Nanobody variants against the flagellar protein FliT

Target, FliT from Betaproteobacteria: MSIQEHILDIYASISDKTGEMLEAAKSRDWDRLVALEQDCRVLIDCLKDTDAGPVPGVKFVQRKVALIRKALADDAEIRKFTEPWMNQLEAYLGSARREGRLQRAYETDHGG

Starting nanobody (VHH): EVQLVESGGGLVQAGGSLRLSCVASGIIIGGRYMAWYRQPPGNERDWVATIVKDFLFYADSVKGRFTVSRDNAKNTLYLQMNSLEPEDTATYYCWDNKAKIWGQGTLVTVSS

Co-folded model of the target and the binder:
Amino acid sequence: MSIQEHILDIYASISDKTGEMLEAAKSRDWDRLVALEQDCRVLIDCLKDTDAGPVPGVKFVQRKVALIRKALADDAEIRKFTEPWMNQLEAYLGSARREGRLQRAYETDHGG
Amino acid sequence: EVQLVESGGGLVQAGGSLRLSCVASGIIIGGRYMAWYRQPPGNERDWVATIVKDFLFYADSVKGRFTVSRDNAKNTLYLQMNSLEPEDTATYYCWDNKAKIWGQGTLVTVSS
Repeated sequence: MSIQEHILDIYASISDKTGEMLEAAKSRDWDRLVALEQDCRVLIDCLKDTDAGPVPGVKFVQRKVALIRKALADDAEIRKFTEPWMNQLEAYLGSARREGRLQRAYETDHGG
Repeated sequence: EVQLVESGGGLVQAGGSLRLSCVASGIIIGGRYMAWYRQPPGNERDWVATIVKDFLFYADSVKGRFTVSRDNAKNTLYLQMNSLEPEDTATYYCWDNKAKIWGQGTLVTVSS
């Protein structure tokens, strides 16, 4: 059915975008990472608005699961690049709030 | 009140082209999730193409032959249909996903 094709195409587009996001994270291209994340949000909203047709056979489900697993794996890898510096920043901001100083929060990365 | 009005259908020979229009009123189509569906005689309504923001999706049966687009100044969604085949014979419907409304449809008949 054509609507099942549509659903799979949306998942494939998300999977492509998460791959691009991983490359942006590796390159520390944070502006590009943010733009790609916004694209993914649009695509995810499109999935929420697209009613699923009749439940399809095994091949459709297998392909859908594979695309979801790939997107989740990319997300986990992306977090390796973003999570350590976010934890470092959170610790820094907690200390700065106690002193009432946030000026160094404008710096992008302390690891280097 | 939100309304979608399709036009541009007609009788055309195989290999020919038609451009369908869907004029919206009561909403501004902008970047909204909108789609074209078609219902062949005696069959269920089936998905053809989707536009949401800058994303375009097409059913495999129409890829490379059909193009969905919109003109925000005219508040109009278009479906350009090239290389038409008898299997494209259907009533074509415009759909707005947020409002959950259909247009009245426009009949396309492709003769061999």

The site was mostly helical, covering FliT residues S2 to K17 and D39 to D49, with M1 and T50 in loops. The nanobody met the first stretch mainly through its W47, T50 and F57, and the second through its Y33, K53, F55 and N97. Numbering runs sequentially along each chain and follows no antibody scheme. All structures, and all gains, losses and ties described here, were computed rather than measured. Each variant was built on the best design so far, called the template, and compared with it.

The first variant combined G30D and F55M. Nanobody G30, in CDR1, had no lasting contact with the target, while F55, in CDR2, lay against FliT K17, D39, V42 and L43. Predicted binding surpassed that of the starting design, and the variant became the template. D30 also stayed clear of the target, and M55 covered the same residues as the ring had. Nanobody K53 gained a salt bridge to FliT D39, and nanobody D46 a hydrogen bond to the backbone of FliT S2. Flexible methionine may have fitted the patch better, but this variant could not divide the credit between the changes.

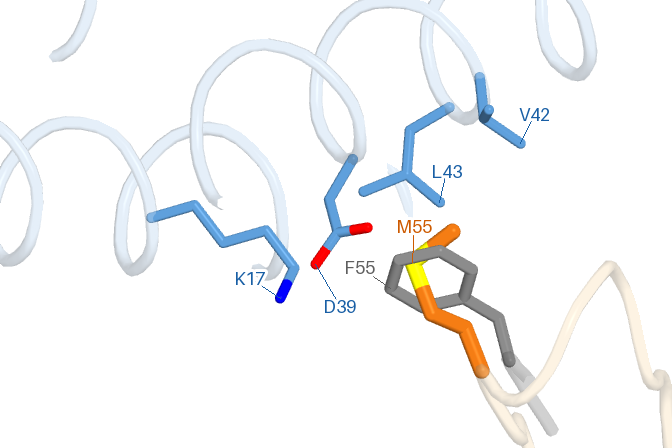
F55M beside FliT K17, D39, V42 and L43, with the old side chain in gray, the new one in orange and target residues in blue. Throughout, dashed lines are the polar contacts of just the one model drawn; some don't hold up in repeat predictions, and the text doesn't count them.

F57S replaced a CDR2 ring that rested on FliT H6, D9, I10, S13 and L43. The change sharply lowered predicted binding. The variant could not be placed reliably on the target, probably because a small polar serine could not cover the hydrophobic I10 and L43.

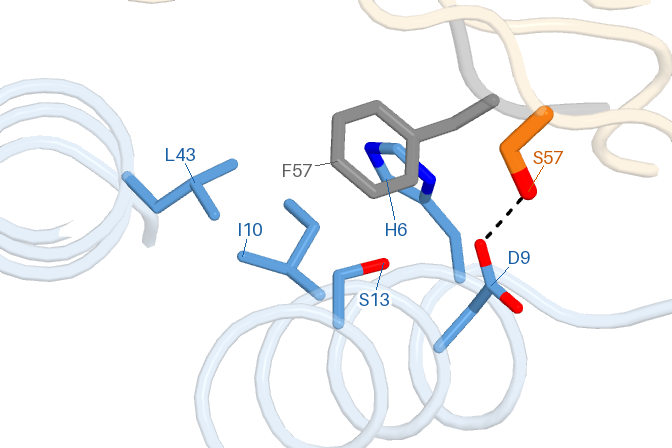
F57S with FliT H6, D9, I10, S13 and L43.

T50Q lengthened a CDR2 residue that lay against FliT H6 and hydrogen-bonded to it. The result was a much looser binder by prediction, with no dependable model of the complex. Glutamine can form hydrogen bonds too, but it was probably too long for the space beside the histidine.

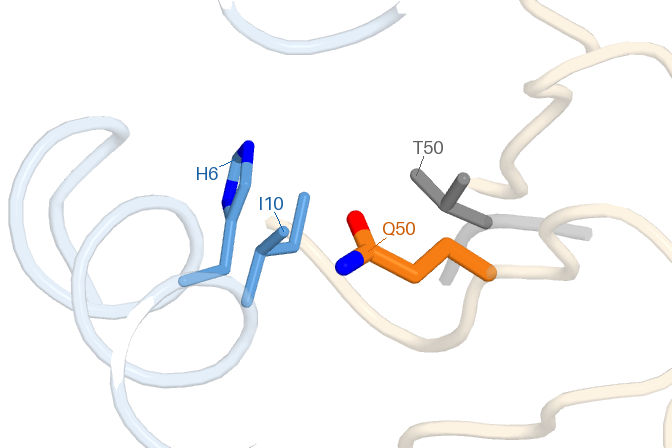
T50Q near FliT H6 and I10.

T50V kept the shape of the same threonine but put a methyl in place of the hydroxyl, its hydrogen-bonding group toward FliT H6. Computed binding trailed far behind that of the template, and the binding mode was uncertain. Since the size hardly changed, the lost hydrogen bond was the likely cause.

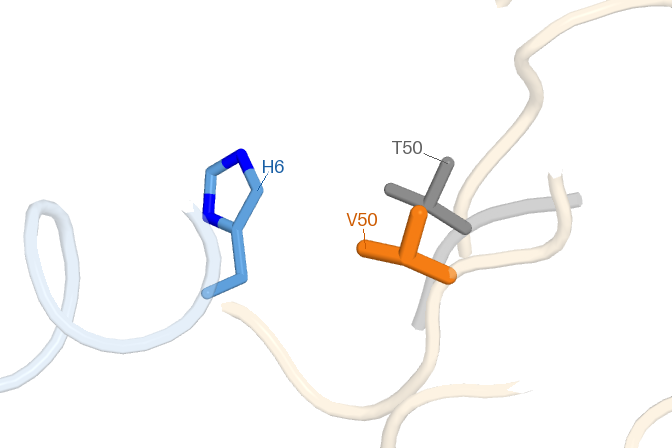
T50V next to FliT H6.

F57P and Y58L changed adjacent CDR2 residues. Nanobody F57 spanned the FliT surface from H6 to L43, whereas Y58 only grazed FliT D9. Together they lowered predicted binding greatly, and no reliable complex emerged. Proline removed the aromatic ring and may have distorted the backbone, although the effect of the leucine could not be separated from this.

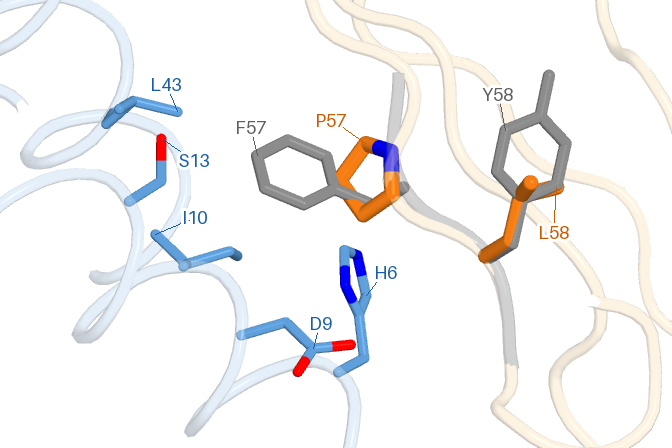
F57P and Y58L, laid onto the earlier design's pose, with FliT H6, D9, I10, S13 and L43.

K53I altered the CDR2 lysine that formed a salt bridge with FliT D39 and leaned on V42. Applied to the template, it yielded a far looser predicted binder whose position on the target was unresolved. Isoleucine might suit a valine neighbor, but it had no charge to offer the aspartate.

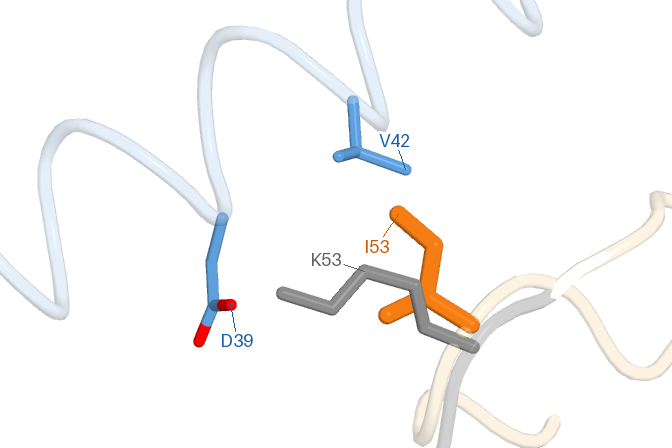
K53I, laid onto the earlier design's pose, with FliT D39 and V42.

Y33K and F57Q exchanged two aromatic residues for polar ones. Nanobody Y33, in CDR1, touched FliT C46 and hydrogen-bonded to FliT T50, and F57 covered the patch around FliT I10. Modelled binding fell far short of the template's, with no trustworthy placement. The loss of flat, nonpolar surface was a plausible reason, though either change might have been enough.

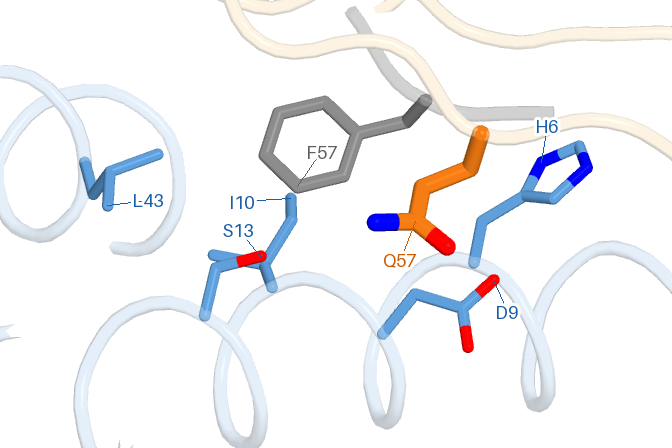
F57Q among FliT H6, D9, I10, S13 and L43.

K53G removed altogether the side chain that paired with FliT D39 and touched V42. This lowered predicted binding steeply. The complex could still be modelled, but G53 made no persistent contact, and nanobody D46 lost its hydrogen bond to the backbone of FliT S2. Glycine and isoleucine have little in common beyond lacking a charge, which suggested that the salt bridge mattered.

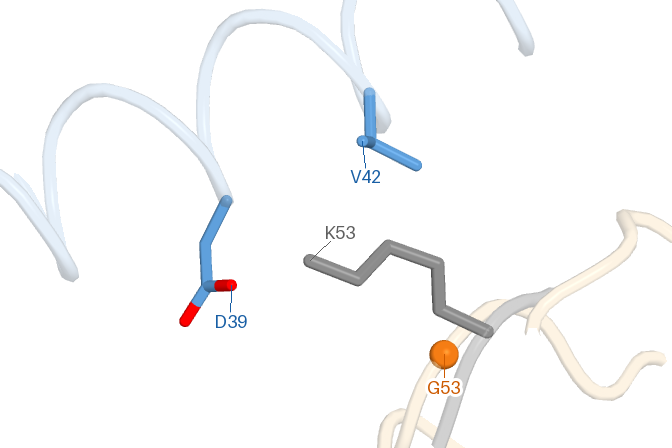
K53G opposite FliT D39 and V42.

M55K put a positive charge in place of the methionine lying on FliT K17, D39, V42 and L43. It yielded a much looser binder in the prediction, and the model did not settle on a credible arrangement. Despite the nearby D39, lysine was probably a poor match for the hydrophobic V42 and L43, and K17 may have repelled it.

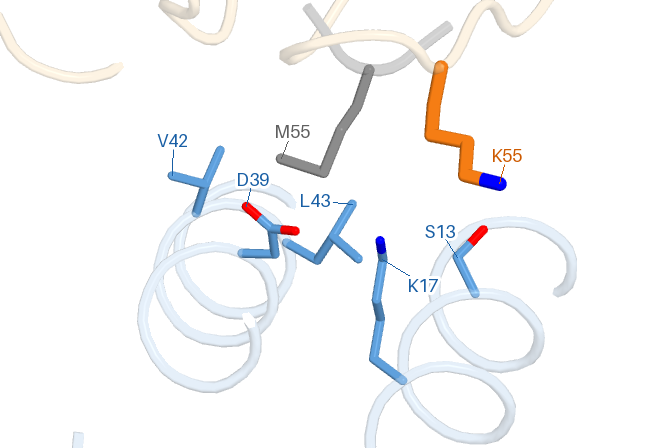
M55K with FliT S13, K17, D39, V42 and L43.

T50S trimmed a methyl from the nanobody threonine that touched and hydrogen-bonded to FliT H6. Predicted binding exceeded that of the template, and the change was carried forward. Serine kept the hydrogen bond, and nanobody Y33 formed its own to the same histidine. The smaller side chain may have made room for this. Taken with glutamine and valine, the result pointed to a need for a short residue bearing a hydroxyl.

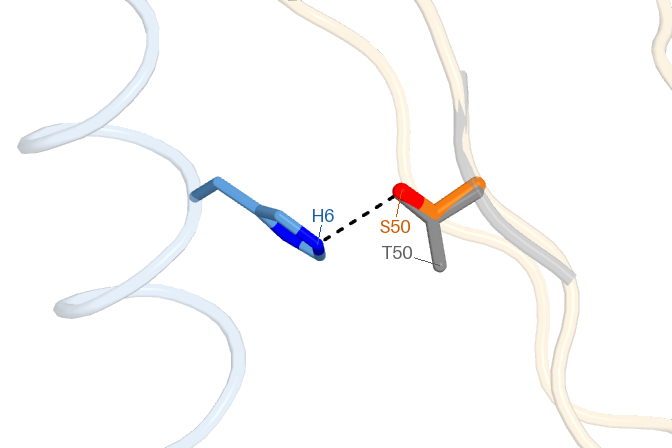
T50S beside FliT H6.

M55F restored the original phenylalanine where methionine now contacted FliT D39, V42 and L43. The change lowered predicted binding. The ring reached FliT K17 and stayed on D39 and L43 but missed V42, and nanobody D46 no longer lay against FliT S2. Methionine probably adapted better to this surface. Because D30 was present in both designs, the comparison supported a contribution from F55M to the earlier gain, while the value of G30D remained unknown.

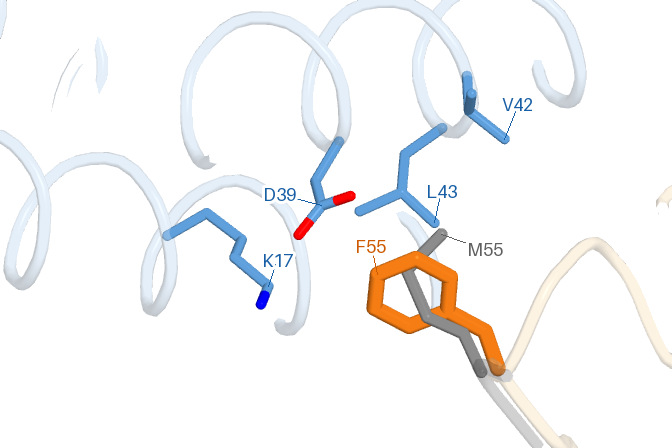
M55F with FliT K17, D39, V42 and L43.

Y33M and S50Q changed both nanobody residues that hydrogen-bonded to FliT H6; the tyrosine also bonded to FliT T50 and touched C46. The pair yielded a far looser predicted binder that could not be positioned with any certainty. Methionine lacked the tyrosine's hydroxyl, but glutamine at position 50 had already been very costly alone, so little could be concluded about Y33M.

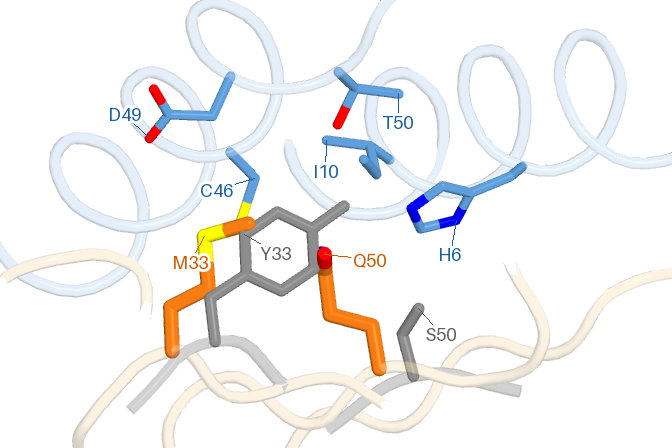
Y33M and S50Q with FliT H6, I10, C46, D49 and T50.

V52M and A59G came together in CDR2. Nanobody V52 sat on FliT V42 and C46, and A59 brushed FliT S2 and E5. Computed binding was far below that of the template. M52 contacted FliT D39, V42 and L43, leaving C46, and G59 had no stable contact. Nanobody Y33 reached FliT L43, K53 settled against D39, and N97 hydrogen-bonded to FliT D45. However, nanobody D46 lost its packing and backbone hydrogen bond with FliT S2, and W47 came off FliT I3. The longer methionine may have shifted the nanobody away from the start of the target chain, or glycine may have loosened the loop.

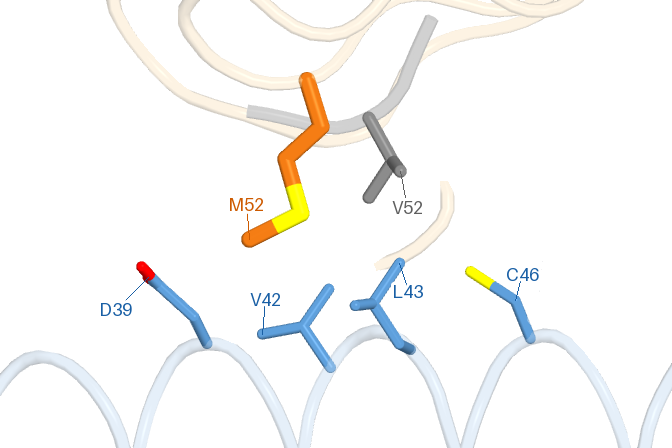
V52M near FliT D39, V42, L43 and C46.

K53G was next combined with F57Y, removing the lysine paired with FliT D39 and adding a hydroxyl to the ring over FliT I10 and L43. Predicted binding dropped heavily. Y57 kept the ring's contacts and hydrogen-bonded to FliT S13, and nanobody K100 bonded to the backbone of FliT D49. G53 was out of contact, nanobody M55 left FliT D39, and nanobody D60 lost its hold on FliT E5. K53G had caused a large drop alone and could account for this one.

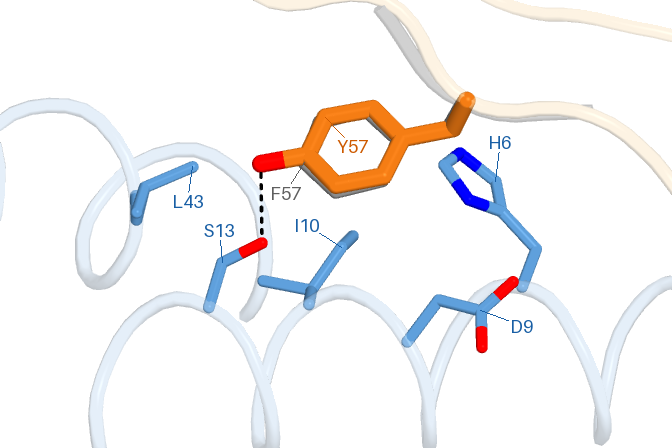
F57Y with FliT H6, D9, I10, S13 and L43.

A59I enlarged the alanine that just reached FliT S2 and E5. It yielded a binder predicted to be about equivalent to the template and was not kept. Isoleucine made the same marginal contacts. Nanobody K100 gained a hydrogen bond to the backbone of FliT D49, while K53 and D60 stopped resting on FliT V42 and E5, respectively. The position probably lay too near the rim for extra bulk to matter.

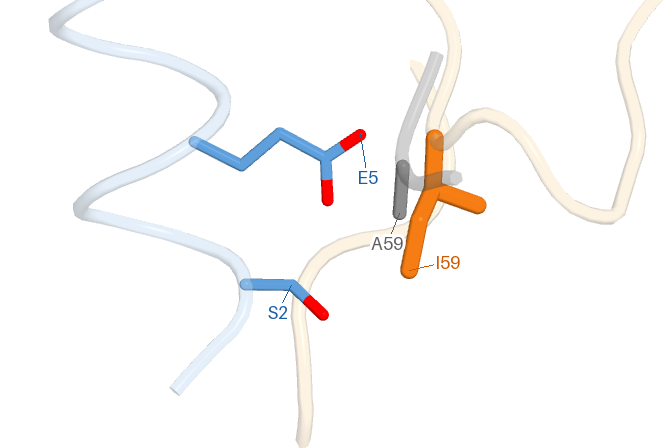
A59I beside FliT S2 and E5.

N97Y placed an aromatic ring in CDR3, where the asparagine by then only skimmed FliT D49. Predicted binding surpassed that of the template, and this variant took its place. Y97 came lightly into contact with FliT I3, H6, D49 and T50. The larger side chain may have helped cover the edge of the interface, but such faint contacts did not clearly explain the gain.

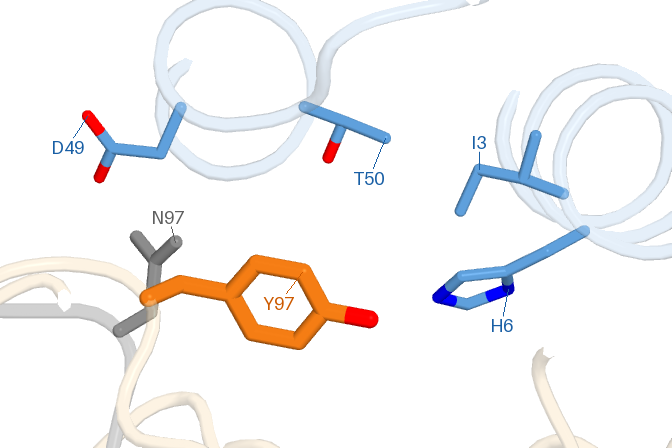
N97Y with FliT I3, H6, D49 and T50.

A59I was then applied to the template carrying Y97, in which the alanine still only brushed FliT S2 and E5. It kept predicted binding about steady and was not adopted. This time isoleucine lay against FliT S2, but nanobody D60 again lost its packing with FliT E5, so the gain and the loss may have cancelled.

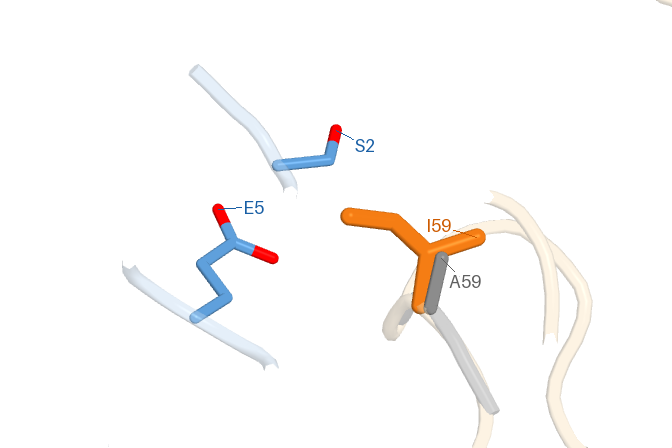
A59I in the Y97 background, with FliT S2 and E5.

F57Y was tested alone, on the ring that covered FliT H6, D9, I10, S13 and L43. It yielded a binder computed to be roughly on par with the template, which stayed unchanged. Tyrosine hydrogen-bonded to FliT S13 but no longer touched L43. Nanobody Y33 gained packing against FliT H6, while V52 and M55 both came off FliT V42. Keeping the ring apparently preserved the fit, with the new hydrogen bond offset by lost hydrophobic contact.

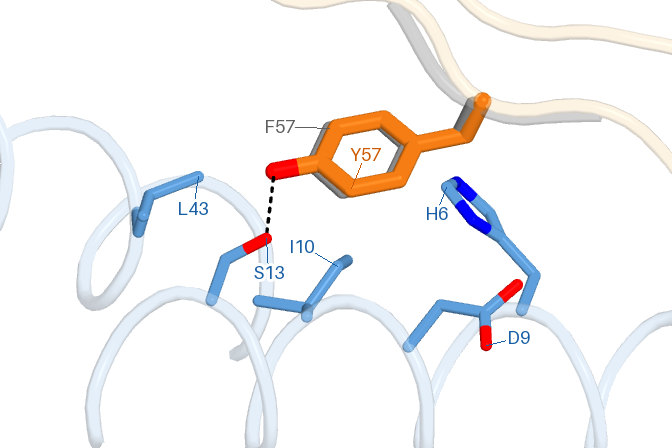
F57Y alone, with FliT H6, D9, I10, S13 and L43.

Y33F and F57V were made together. Nanobody Y33 touched FliT C46 and hydrogen-bonded to FliT H6 and T50, and F57 lay across the patch around FliT I10. Predicted binding trailed the template's by a wide margin, and the geometry of the complex was unreliable. Phenylalanine could not make the tyrosine's hydrogen bonds, and valine was probably too small to replace a ring, but neither effect was isolated.

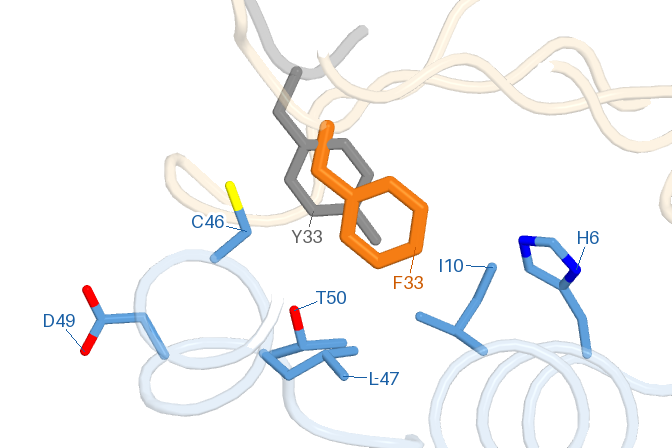
Y33F with FliT H6, I10, C46, L47, D49 and T50.

The best design carried G30D, T50S, F55M and N97Y. Its interface was modelled with confidence, and its predicted binding was far better than that of the starting nanobody.

Final nanobody: EVQLVESGGGLVQAGGSLRLSCVASGIIIDGRYMAWYRQPPGNERDWVASIVKDMLFYADSVKGRFTVSRDNAKNTLYLQMNSLEPEDTATYYCWDYKAKIWGQGTLVTVSS

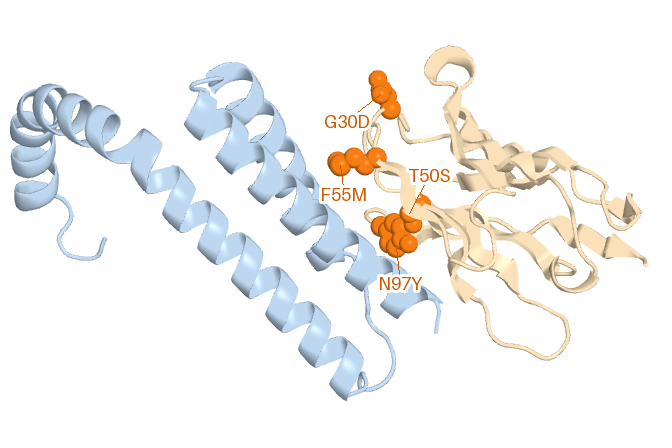
The whole final complex, with FliT in pale blue, the nanobody in pale orange and the side chains that differ from the start as orange spheres.

The predictions favored a binder that engaged both helical stretches of FliT. Around FliT H6, they favored a small hydroxyl side chain at nanobody position 50, serine ahead of threonine, with Y33 bonding to both H6 and FliT T50. Y33 was only ever changed alongside other residues, so its importance was less certain. The surface around FliT I10 called for an aromatic ring at position 57, either phenylalanine or tyrosine. FliT D39 was best met by lysine at 53, and V42 and L43 by a flexible, nonpolar methionine at 55, with nanobody V52 alongside on V42 and C46. Tyrosine was preferred to asparagine at 97, while position 59 accepted isoleucine without benefit. Framework residues D46 and W47 held the start of the target chain, and D60 contacted FliT E5, but none of these was varied.

The predictions argued against a long or hydroxyl-free side chain at 50, a nonaromatic one at 57, an uncharged one at 53 and lysine at 55. They also disfavored combining V52M with A59G, which added contacts at one end of the site while losing them at the other.